# Shaping a minibinder for a CBS domain-containing protein

A phenylalanine projects from a helix at the heart of this site, with a leucine-rich helix and a basic loop nearby. The target is a CBS domain-containing protein from unclassified Chloroflexota, and the binder is a helical minibinder of 84 residues. Every structure and outcome here reflects a computed view of the interface, not a laboratory measurement.

Target sequence: MTGHLRISKRTRVGEVHGRLDIEPVVVGVDEDLISAARRPMAQPGTRLLAVVDAEGRLVGVLPVLRLVEEIVARVSPEELMAEVTDLESAGRFGREVGAHVCRDLMGPPVHLTRDSTVADAFRAMHEHQYSGLPVVDDQMQVVGYVDLLELALRYLDQLPASSAPEALPS

Starting binder: MSKKEIKELRKNVKLIMSLLKNGYKEVIKEILSDFEFEFKIVSLFMLKEEFEETGGEDFDEDDEFFAKVFLKGMKKVIKGLKNR

The two are predicted to dock like this:
């Protein structure tokens, strides 16, 4: 579908993912959480990180919100750390208490394949309460991303532009 | 779902699609930051496509799932439209 994206429940993810205006954000399973948190800044619409091993195989997924919550939690004991006395102690406390790498925080490698249907994608996203999912090939390599919001926006953008909201049926 | 319920669902899907076509598109884009609302919008389009393709005669378990998601999220919107 090069110029017209028509998506039904039966449409294959392989026909869809390359047409959405969104790319996967990939992080390493042993990548530290601070480094991983910087990665989505270039693609803020991608709200689930694909976590891969050294061979590029999907081994987990990591919601960006979960990552931000964990980083904030390291700072949230600020009052307790101030009672422990200083900034140096706060740094050591953060390193020792929280998760350190994506492996520590990621969830199972929930994914789609090119043969998945849009209905399959919708169910999987709804079941896990994810805004999108990575698409992988037969070797578990990340080849795309399907996003719930981008699907909705693609449909809305295909509708004719309108200038007359007072024409609203009553 | 009964045939009666499917017919009512089709009417509600048509109503919301009409509003989108008639100028609410940009407003809906601005409010699509609510994750639950995103699910409801996608379910709307899946139902619309199915009604256009089959008239609802081949309604299956996927369509029922879309309907549940659509209807739960759209009750407030439909009620507001009736109040004008």
């Amino acid at each position: 579908m090069t110029g017209h994206l028509r998506i039904s429940k039966r449409t294959r993810v392989g026909e869809v993912h390359g047409r959405l205006d969104i790319e996967p954000v990939v992080v390493g399973v042993d990548e530290d959480l601070i480094s991983a948190a910087r990665r989505p800044m270039a693609q803020p619409g991608t709200r689930l990180l694909a976590v891969v091993d050294a061979e590029g195989r999907l081994v987990g997924v990591l919601p960006v919100l979960r990552l931000v919550e964990e980083i904030v939690a390291r700072v949230s004991p600020e009052e307790l750390m101030a009672e422990v006395t200083d900034l140096e102690s706060a740094g050591r406390f953060g390193r020792e208490v929280g998760a350190h790498v994506c492996r520590d925080l990621m969830g199972p490698p929930v994914h789609l394949t090119r043969d998945s249907t849009v209905a399959d994608a919708f169910r999987a996203m709804h079941e896990h309460q994810y805004s999108g999912l990575p698409v992988v090939d037969d070797q578990m390599q990340v080849v795309g991303y399907v996003d719930l919001l981008e699907l909705a926006l693609r449909y809305l953008d295909q509708l004719p532009a309108s200038s007359a909201p007072e024409a609203l049926p009553s | 779902m009964s045939k009666k319920e499917i017919k009512e669902l089709r009417k509600n899907v048509k109503l919301i699609m009409s509003l989108l076509k008639n100028g609410y598109k940009e407003v809906i884009k601005e409010i699509l930051s609510d994750f639950e609302f995103e699910f409801k919008i996608v379910s709307l389009f899946m139902l619309k496509e199915e009604f256009e393709e089959t008239g609802g005669e081949d309604f299956d378990e996927d369509d029922e799932f879309f309907a549940k998601v659509f209807l739960k999220g759209m009750k407030k919107v439909i009620k507001g439209l009736k109040n004008r």

The binder meets the target mainly through helices 3 and 4. Mutations are always in the binder. Each mutant is built on and compared with the reference, the best design so far.

## 1. L32V/L81R

The L32V/L81R mutant is predicted to be a weaker binder than the starting design, which remains the reference. Binder L32, in a loop, has no lasting target contact, and L81 on helix 4 only grazes target L168. The mutant cannot be placed reliably, and these sparse contacts do not explain the loss.

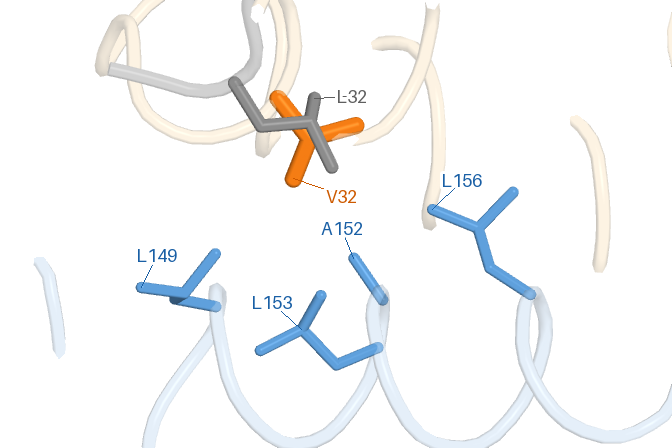
L32V near target L149, A152, L153 and L156, with the old side chain gray, the new one orange and target residues blue. The close-ups each come from a single predicted structure, whose polar contacts are dashed; only those that persist from model to model count as bonds in the text.

## 2. L20V/F39M

L20V/F39M is a probable impairment in the predictions and is dropped. On helix 1, the shorter V20 keeps target L159 but loses L156. On helix 3, M39 retains target F122, H126 and L148 but gives up M125. Binder K25 also loses its hydrogen bond to the target L156 backbone. Thinner hydrophobic packing at either position could be responsible.

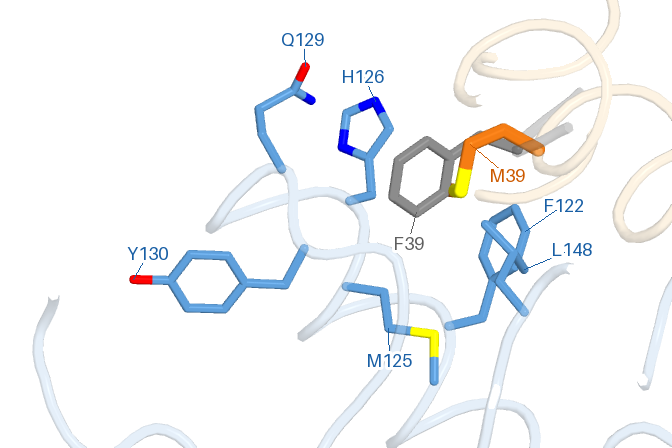
F39M among target F122, M125, H126 and L148.

## 3. F45M/D62F

Introducing F45M/D62F lowers predicted affinity, so the reference stands. Binder F45 on helix 3 lies against target Y155, L156 and L159, while D62 on helix 4 touches target A119 and forms a salt bridge with R123. The mutant has no dependable placement. Losing either the aromatic ring or the charge pair may matter.

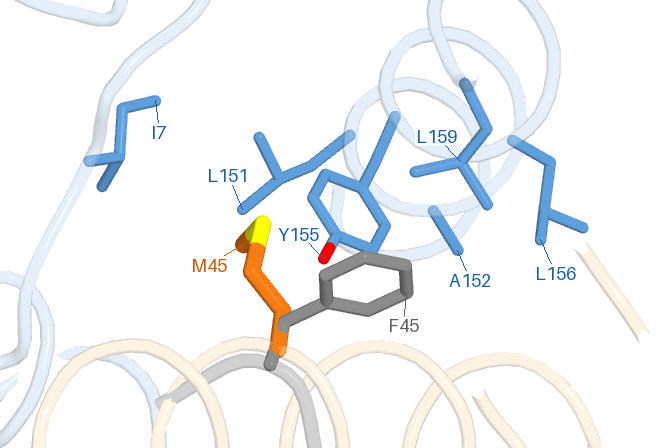
F45M beside target Y155, L156 and L159.

## 4. E49R/R84V

The computed verdict on E49R/R84V is inconsequential, and neither mutation is kept. Reversing the charge at position 49 on helix 3 trades packing and a salt bridge with target R6 for contact with S8. The binder's last residue makes no persistent contact as arginine or valine. The E49 salt bridge therefore seems dispensable.

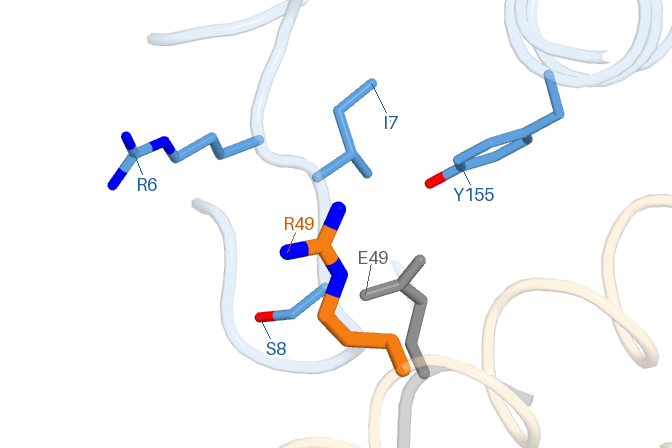
E49R near target R6, I7, S8 and Y155.

## 5. K21E/M46L

With K21E/M46L, predicted binding goes up, and this mutant becomes the reference. On helix 3, M46 touches target I7, S8, V118 and Y155, whereas L46 rests against K9 and F122. Position 21 on helix 1 only brushes target L159 and P160 with either charge.

Elsewhere, binder I28 reaches target L156 and binder E52 pairs with target R6, although binder K48 brings a like charge near that arginine. A branched leucine may fit better beside target F122, but its effect is not isolated.

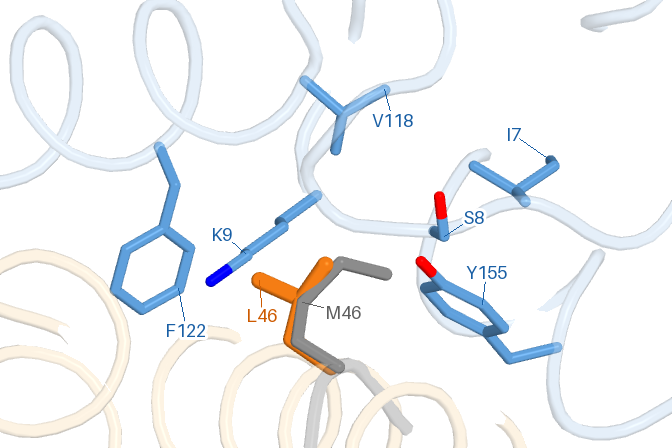
M46L among target I7, S8, K9, V118, F122 and Y155.

## 6. L46Y/F65Q

The L46Y/F65Q mutant is predicted to be a far weaker binder than the reference and is discarded. Both original residues touch target F122, and binder F65 on helix 4 also covers target R123 and H126. No trustworthy arrangement emerges for the mutant. Tyrosine may crowd position 46, while polar glutamine may be a poor substitute for an aromatic face.

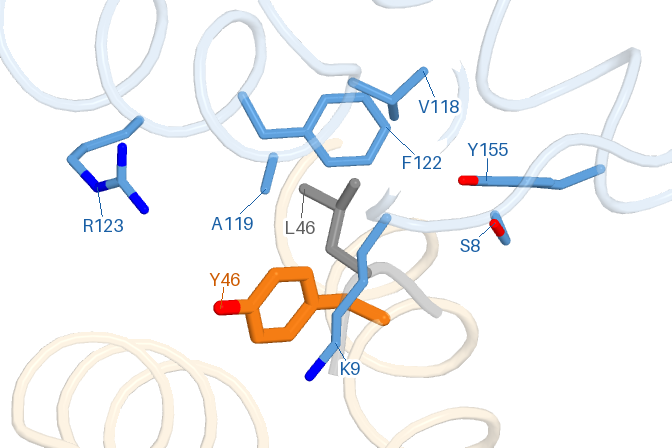
L46Y near target K9, V118, F122 and Y155.

## 7. E36W/S43T

E36W/S43T is a probable large impairment as modelled, and the reference holds. On helix 3, E36 has no stable target contact, while S43 sits against target F122. The mutant's position is uncertain. Threonine's extra methyl may crowd the target ring, though the bulky tryptophan could also be at fault.

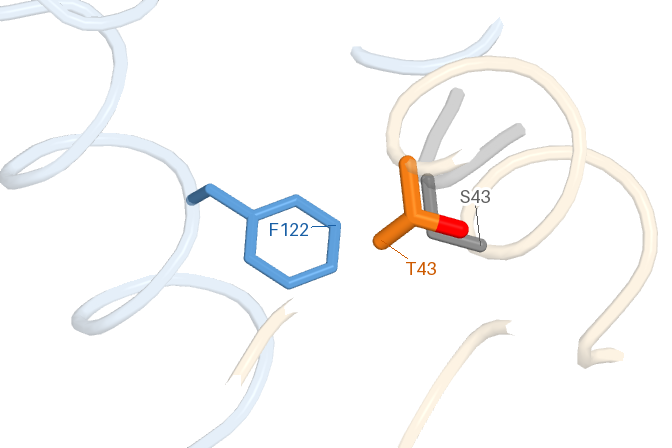
S43T beside target F122.

## 8. F39Y/E49I

Introducing F39Y/E49I raises predicted affinity, and both mutations enter the reference. Binder Y39 keeps the phenylalanine's contacts with target F122, M125, H126 and L148 and adds hydrogen bonds to the backbone of M125 and Y130. Binder I49 gives up the salt bridge to target R6 and instead lies along R6, S8 and Y155.

Binder F37 gains target L149 and binder L46 gains target V118, while helix 2 loses packing against target L153 and L156. The tyrosine hydroxyl plausibly anchors an already well-seated ring, but isoleucine may share the credit.

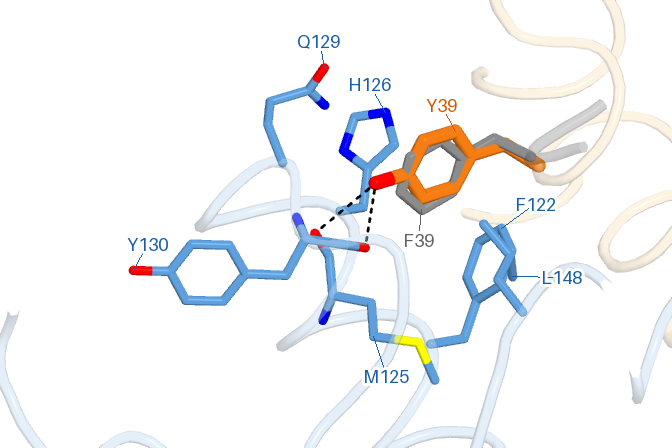
F39Y among target F122, M125, H126, Y130 and L148.

## 9. F45I/E50D

The computed verdict on F45I/E50D is strongly detrimental, so the pair is dropped. Binder I45 keeps target Y155 but exchanges L159 for A152 and L156. Further along helix 3, E50 forms salt bridges with target K9 and R10, while the shorter D50 holds only K9. The binder shifts, and its E38 and Y39 lose target L148. Reduced reach at either position may unseat the helix.

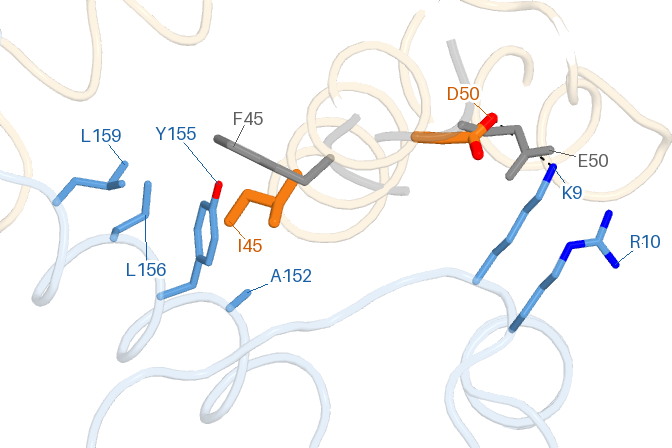
F45I/E50D with target K9, R10, A152, Y155, L156 and L159.

## 10. D63L/F66W

With D63L/F66W, predicted binding goes down sharply, and the reference is unchanged. On helix 4, D63 pairs with target K9, and F66 nestles against target K9, A119 and F122. The mutant's contacts cannot be assigned with confidence. Leucine cannot form the salt bridge, and tryptophan may be too large for this space.

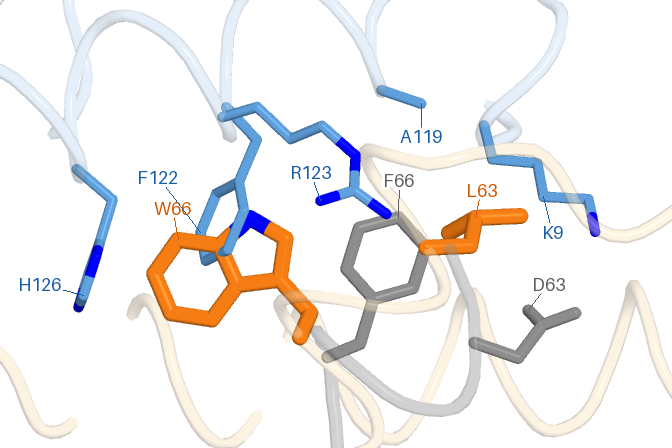
D63L/F66W laid onto the earlier design's pose, near target K9, A119 and F122.

## 11. S43A/E50G

The S43A/E50G mutant is expected to bind more weakly than the reference and is not kept. Binder A43 still touches target F122, but G50 loses the salt bridges to target K9 and R10. The binder moves, again drawing its E38 and Y39 off target L148. Lost charge pairing and glycine's tendency to loosen helices are plausible causes, though alanine may contribute.

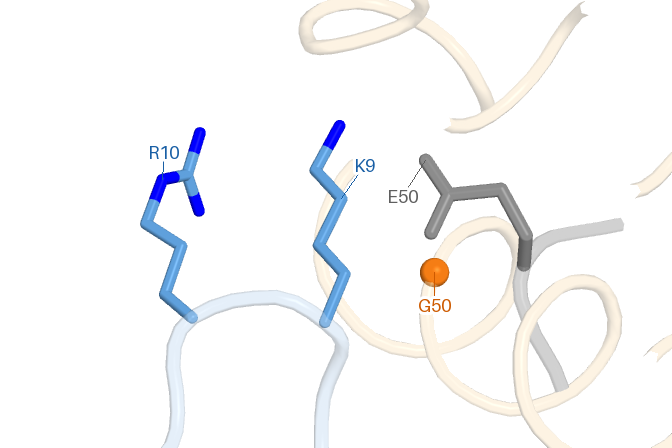
E50G beside target K9 and R10.

## 12. E38F/F66M

E38F/F66M is a probable severe impairment in the predictions and is set aside. Binder E38 on helix 3 pairs with target R47 while lying against L148 and L149. Phenylalanine there removes the charge, and methionine at 66 replaces a ring next to target F122. Without a reliable model of the complex, blaming the lost salt bridge remains an inference.

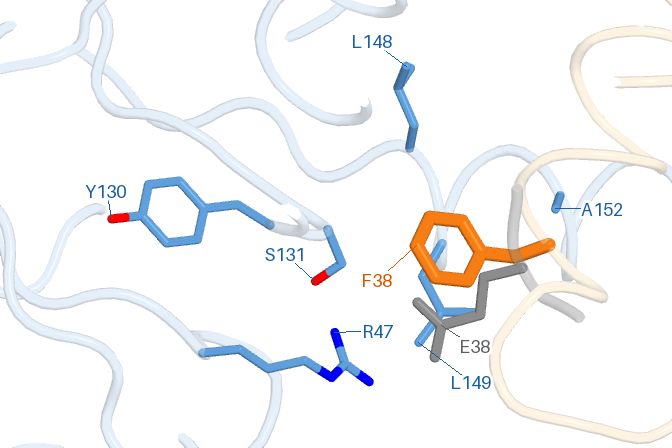
E38F near target R47, L148 and L149.

## 13. E50D/V69L

Introducing E50D/V69L greatly lowers predicted affinity, so the reference stays. Here binder D50 keeps salt bridges to target K9 and R10 but loses its packing against K9. On helix 4, L69 touches target F122 and H126 just as valine does. Binder D58 replaces E53 as a partner of target R10. These modest changes do not account for so large a loss.

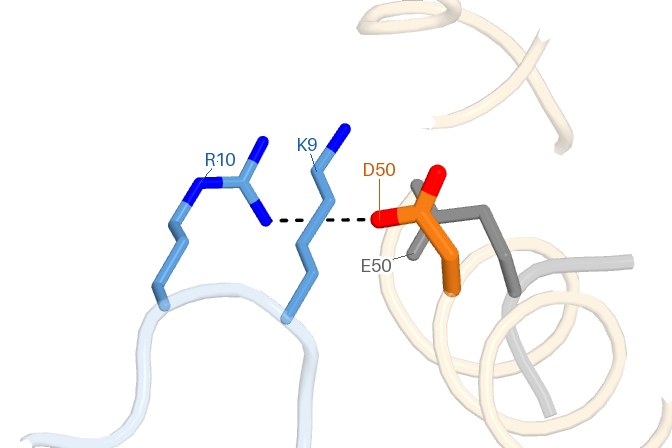
E50D beside target K9 and R10.

## 14. E38R/S43L

The computed verdict on E38R/S43L is strongly detrimental, and neither mutation is carried forward. How the mutant would sit is unclear. Arginine replaces the acidic partner of target R47 with a like charge, and leucine adds bulk where serine meets target F122. Repulsion, crowding or both could explain the result.

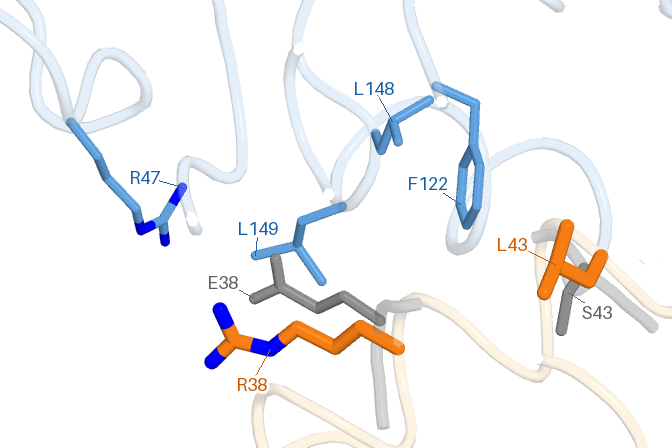
E38R/S43L with target R47, F122, L148 and L149.

## 15. F45V/F66L

With F45V/F66L, predicted binding goes down, and the reference stands. Binder V45 keeps target Y155 and swaps L159 for A152 and L156. Binder L66 keeps target F122 but loses K9 and A119. The binder shifts, with its E38 and Y39 leaving target L148. The resemblance to F45I/E50D suggests that the ring at 45 helps seat helix 3.

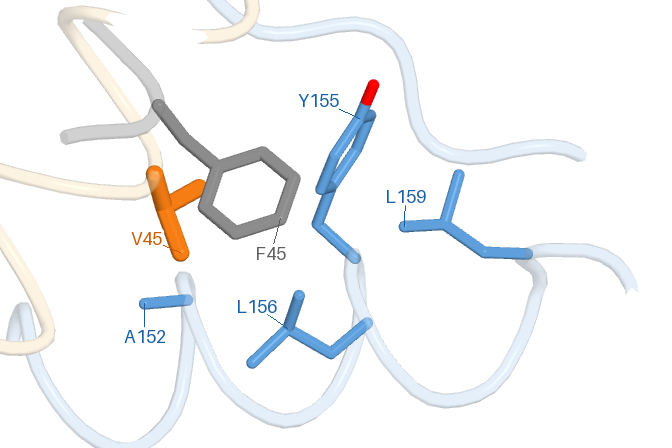
F45V near target A152, Y155, L156 and L159.

## 16. D60E/D63N

The D60E/D63N mutant is predicted to be a far weaker binder than the reference and is discarded. Binder D60, in a loop, and D63, on helix 4, both form salt bridges with target K9. One mutation lengthens an acid and the other neutralizes one, leaving no well-defined placement. The target lysine may need both charge and precise geometry from its partners.

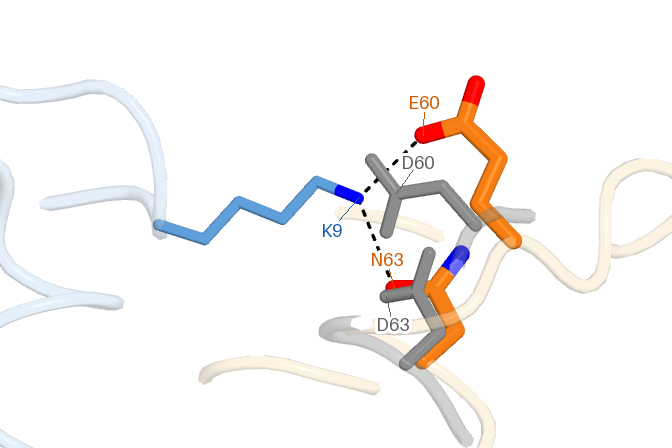
D60E/D63N around target K9.

## 17. K40F/F66I

K40F/F66I is a probable large improvement as modelled and becomes the reference. Position 40 on helix 3 has no lasting target contact before or after. Binder I66 keeps target F122 while releasing K9 and A119.

The new contacts lie elsewhere: binder L20 meets target L159, and binder Y24 rests against target E166 and hydrogen-bonds to its backbone. Binder F37 and I49 lose target L149 and Y155, respectively. Local contacts do not explain the gain, and either mutation might act by adjusting how the binder's helices fit together.

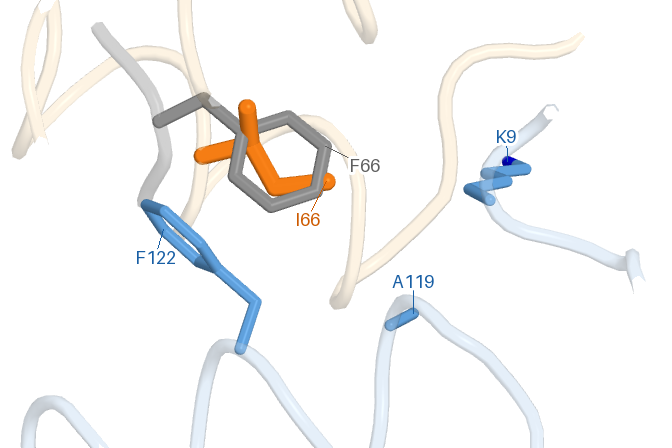
F66I near target K9, A119 and F122.

## 18. L20F/L46S

Introducing L20F/L46S greatly lowers predicted affinity, and the pair is dropped. Binder F20 loses the leucine's contact with target L159. Binder L46 fills the space among target S8, K9, V118 and F122, whereas S46 only skims K9 and Y155. Binder Y24 also loses its hydrogen bonds to the backbone of target E166 and A167. Serine probably leaves a hydrophobic space unfilled, though F20 may add to the damage.

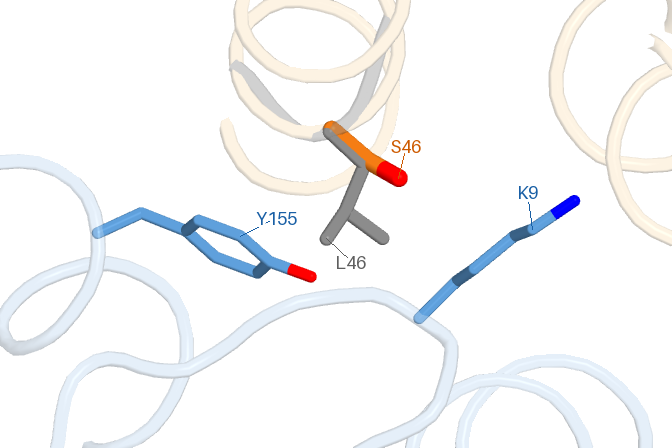
L46S near target K9 and Y155, with the old binder laid onto the new pose.

## The resulting binder

The best design is mutant 17, which carries K21E/F39Y/K40F/M46L/E49I/F66I. It is predicted to bind far better than the start, and its interface is modelled with confidence.

Final binder: MSKKEIKELRKNVKLIMSLLENGYKEVIKEILSDFEFEYFIVSLFLLKIEFEETGGEDFDEDDEFIAKVFLKGMKKVIKGLKNR

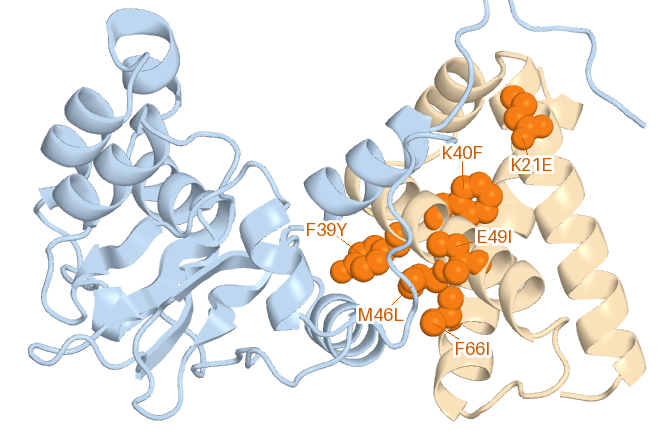
The whole final complex, with the target pale blue, the binder pale orange and side chains that differ from the start as orange spheres.

## What this target wants

The predictions favor close, mostly hydrophobic packing around target F122, supplied by binder Y39, V42, S43, L46, F65, I66 and V69. The preferred pattern has a tyrosine at 39 that reaches the target backbone, a small residue at 43, leucine at 46 and an aromatic ring at 65. Isoleucine at 66 is favored together with phenylalanine at 40. At the edge, binder F45 and L20 cover target L159, and binder Y24 holds the backbone of the target's tail.

They also favor acids facing the target's basic residues: binder E38 for target R47, binder E50 for target K9 and R10, binder D60 and D63 for target K9, and binder D62 for target R123. Binder position 49 can give up its acid and take isoleucine.

Designs fare worse in the predictions when they remove or resize those favored acids, enlarge position 43, replace the ring at 39, 45 or 65, or put tyrosine or serine at 46. Because the mutations come in pairs, each single-position preference is an inference.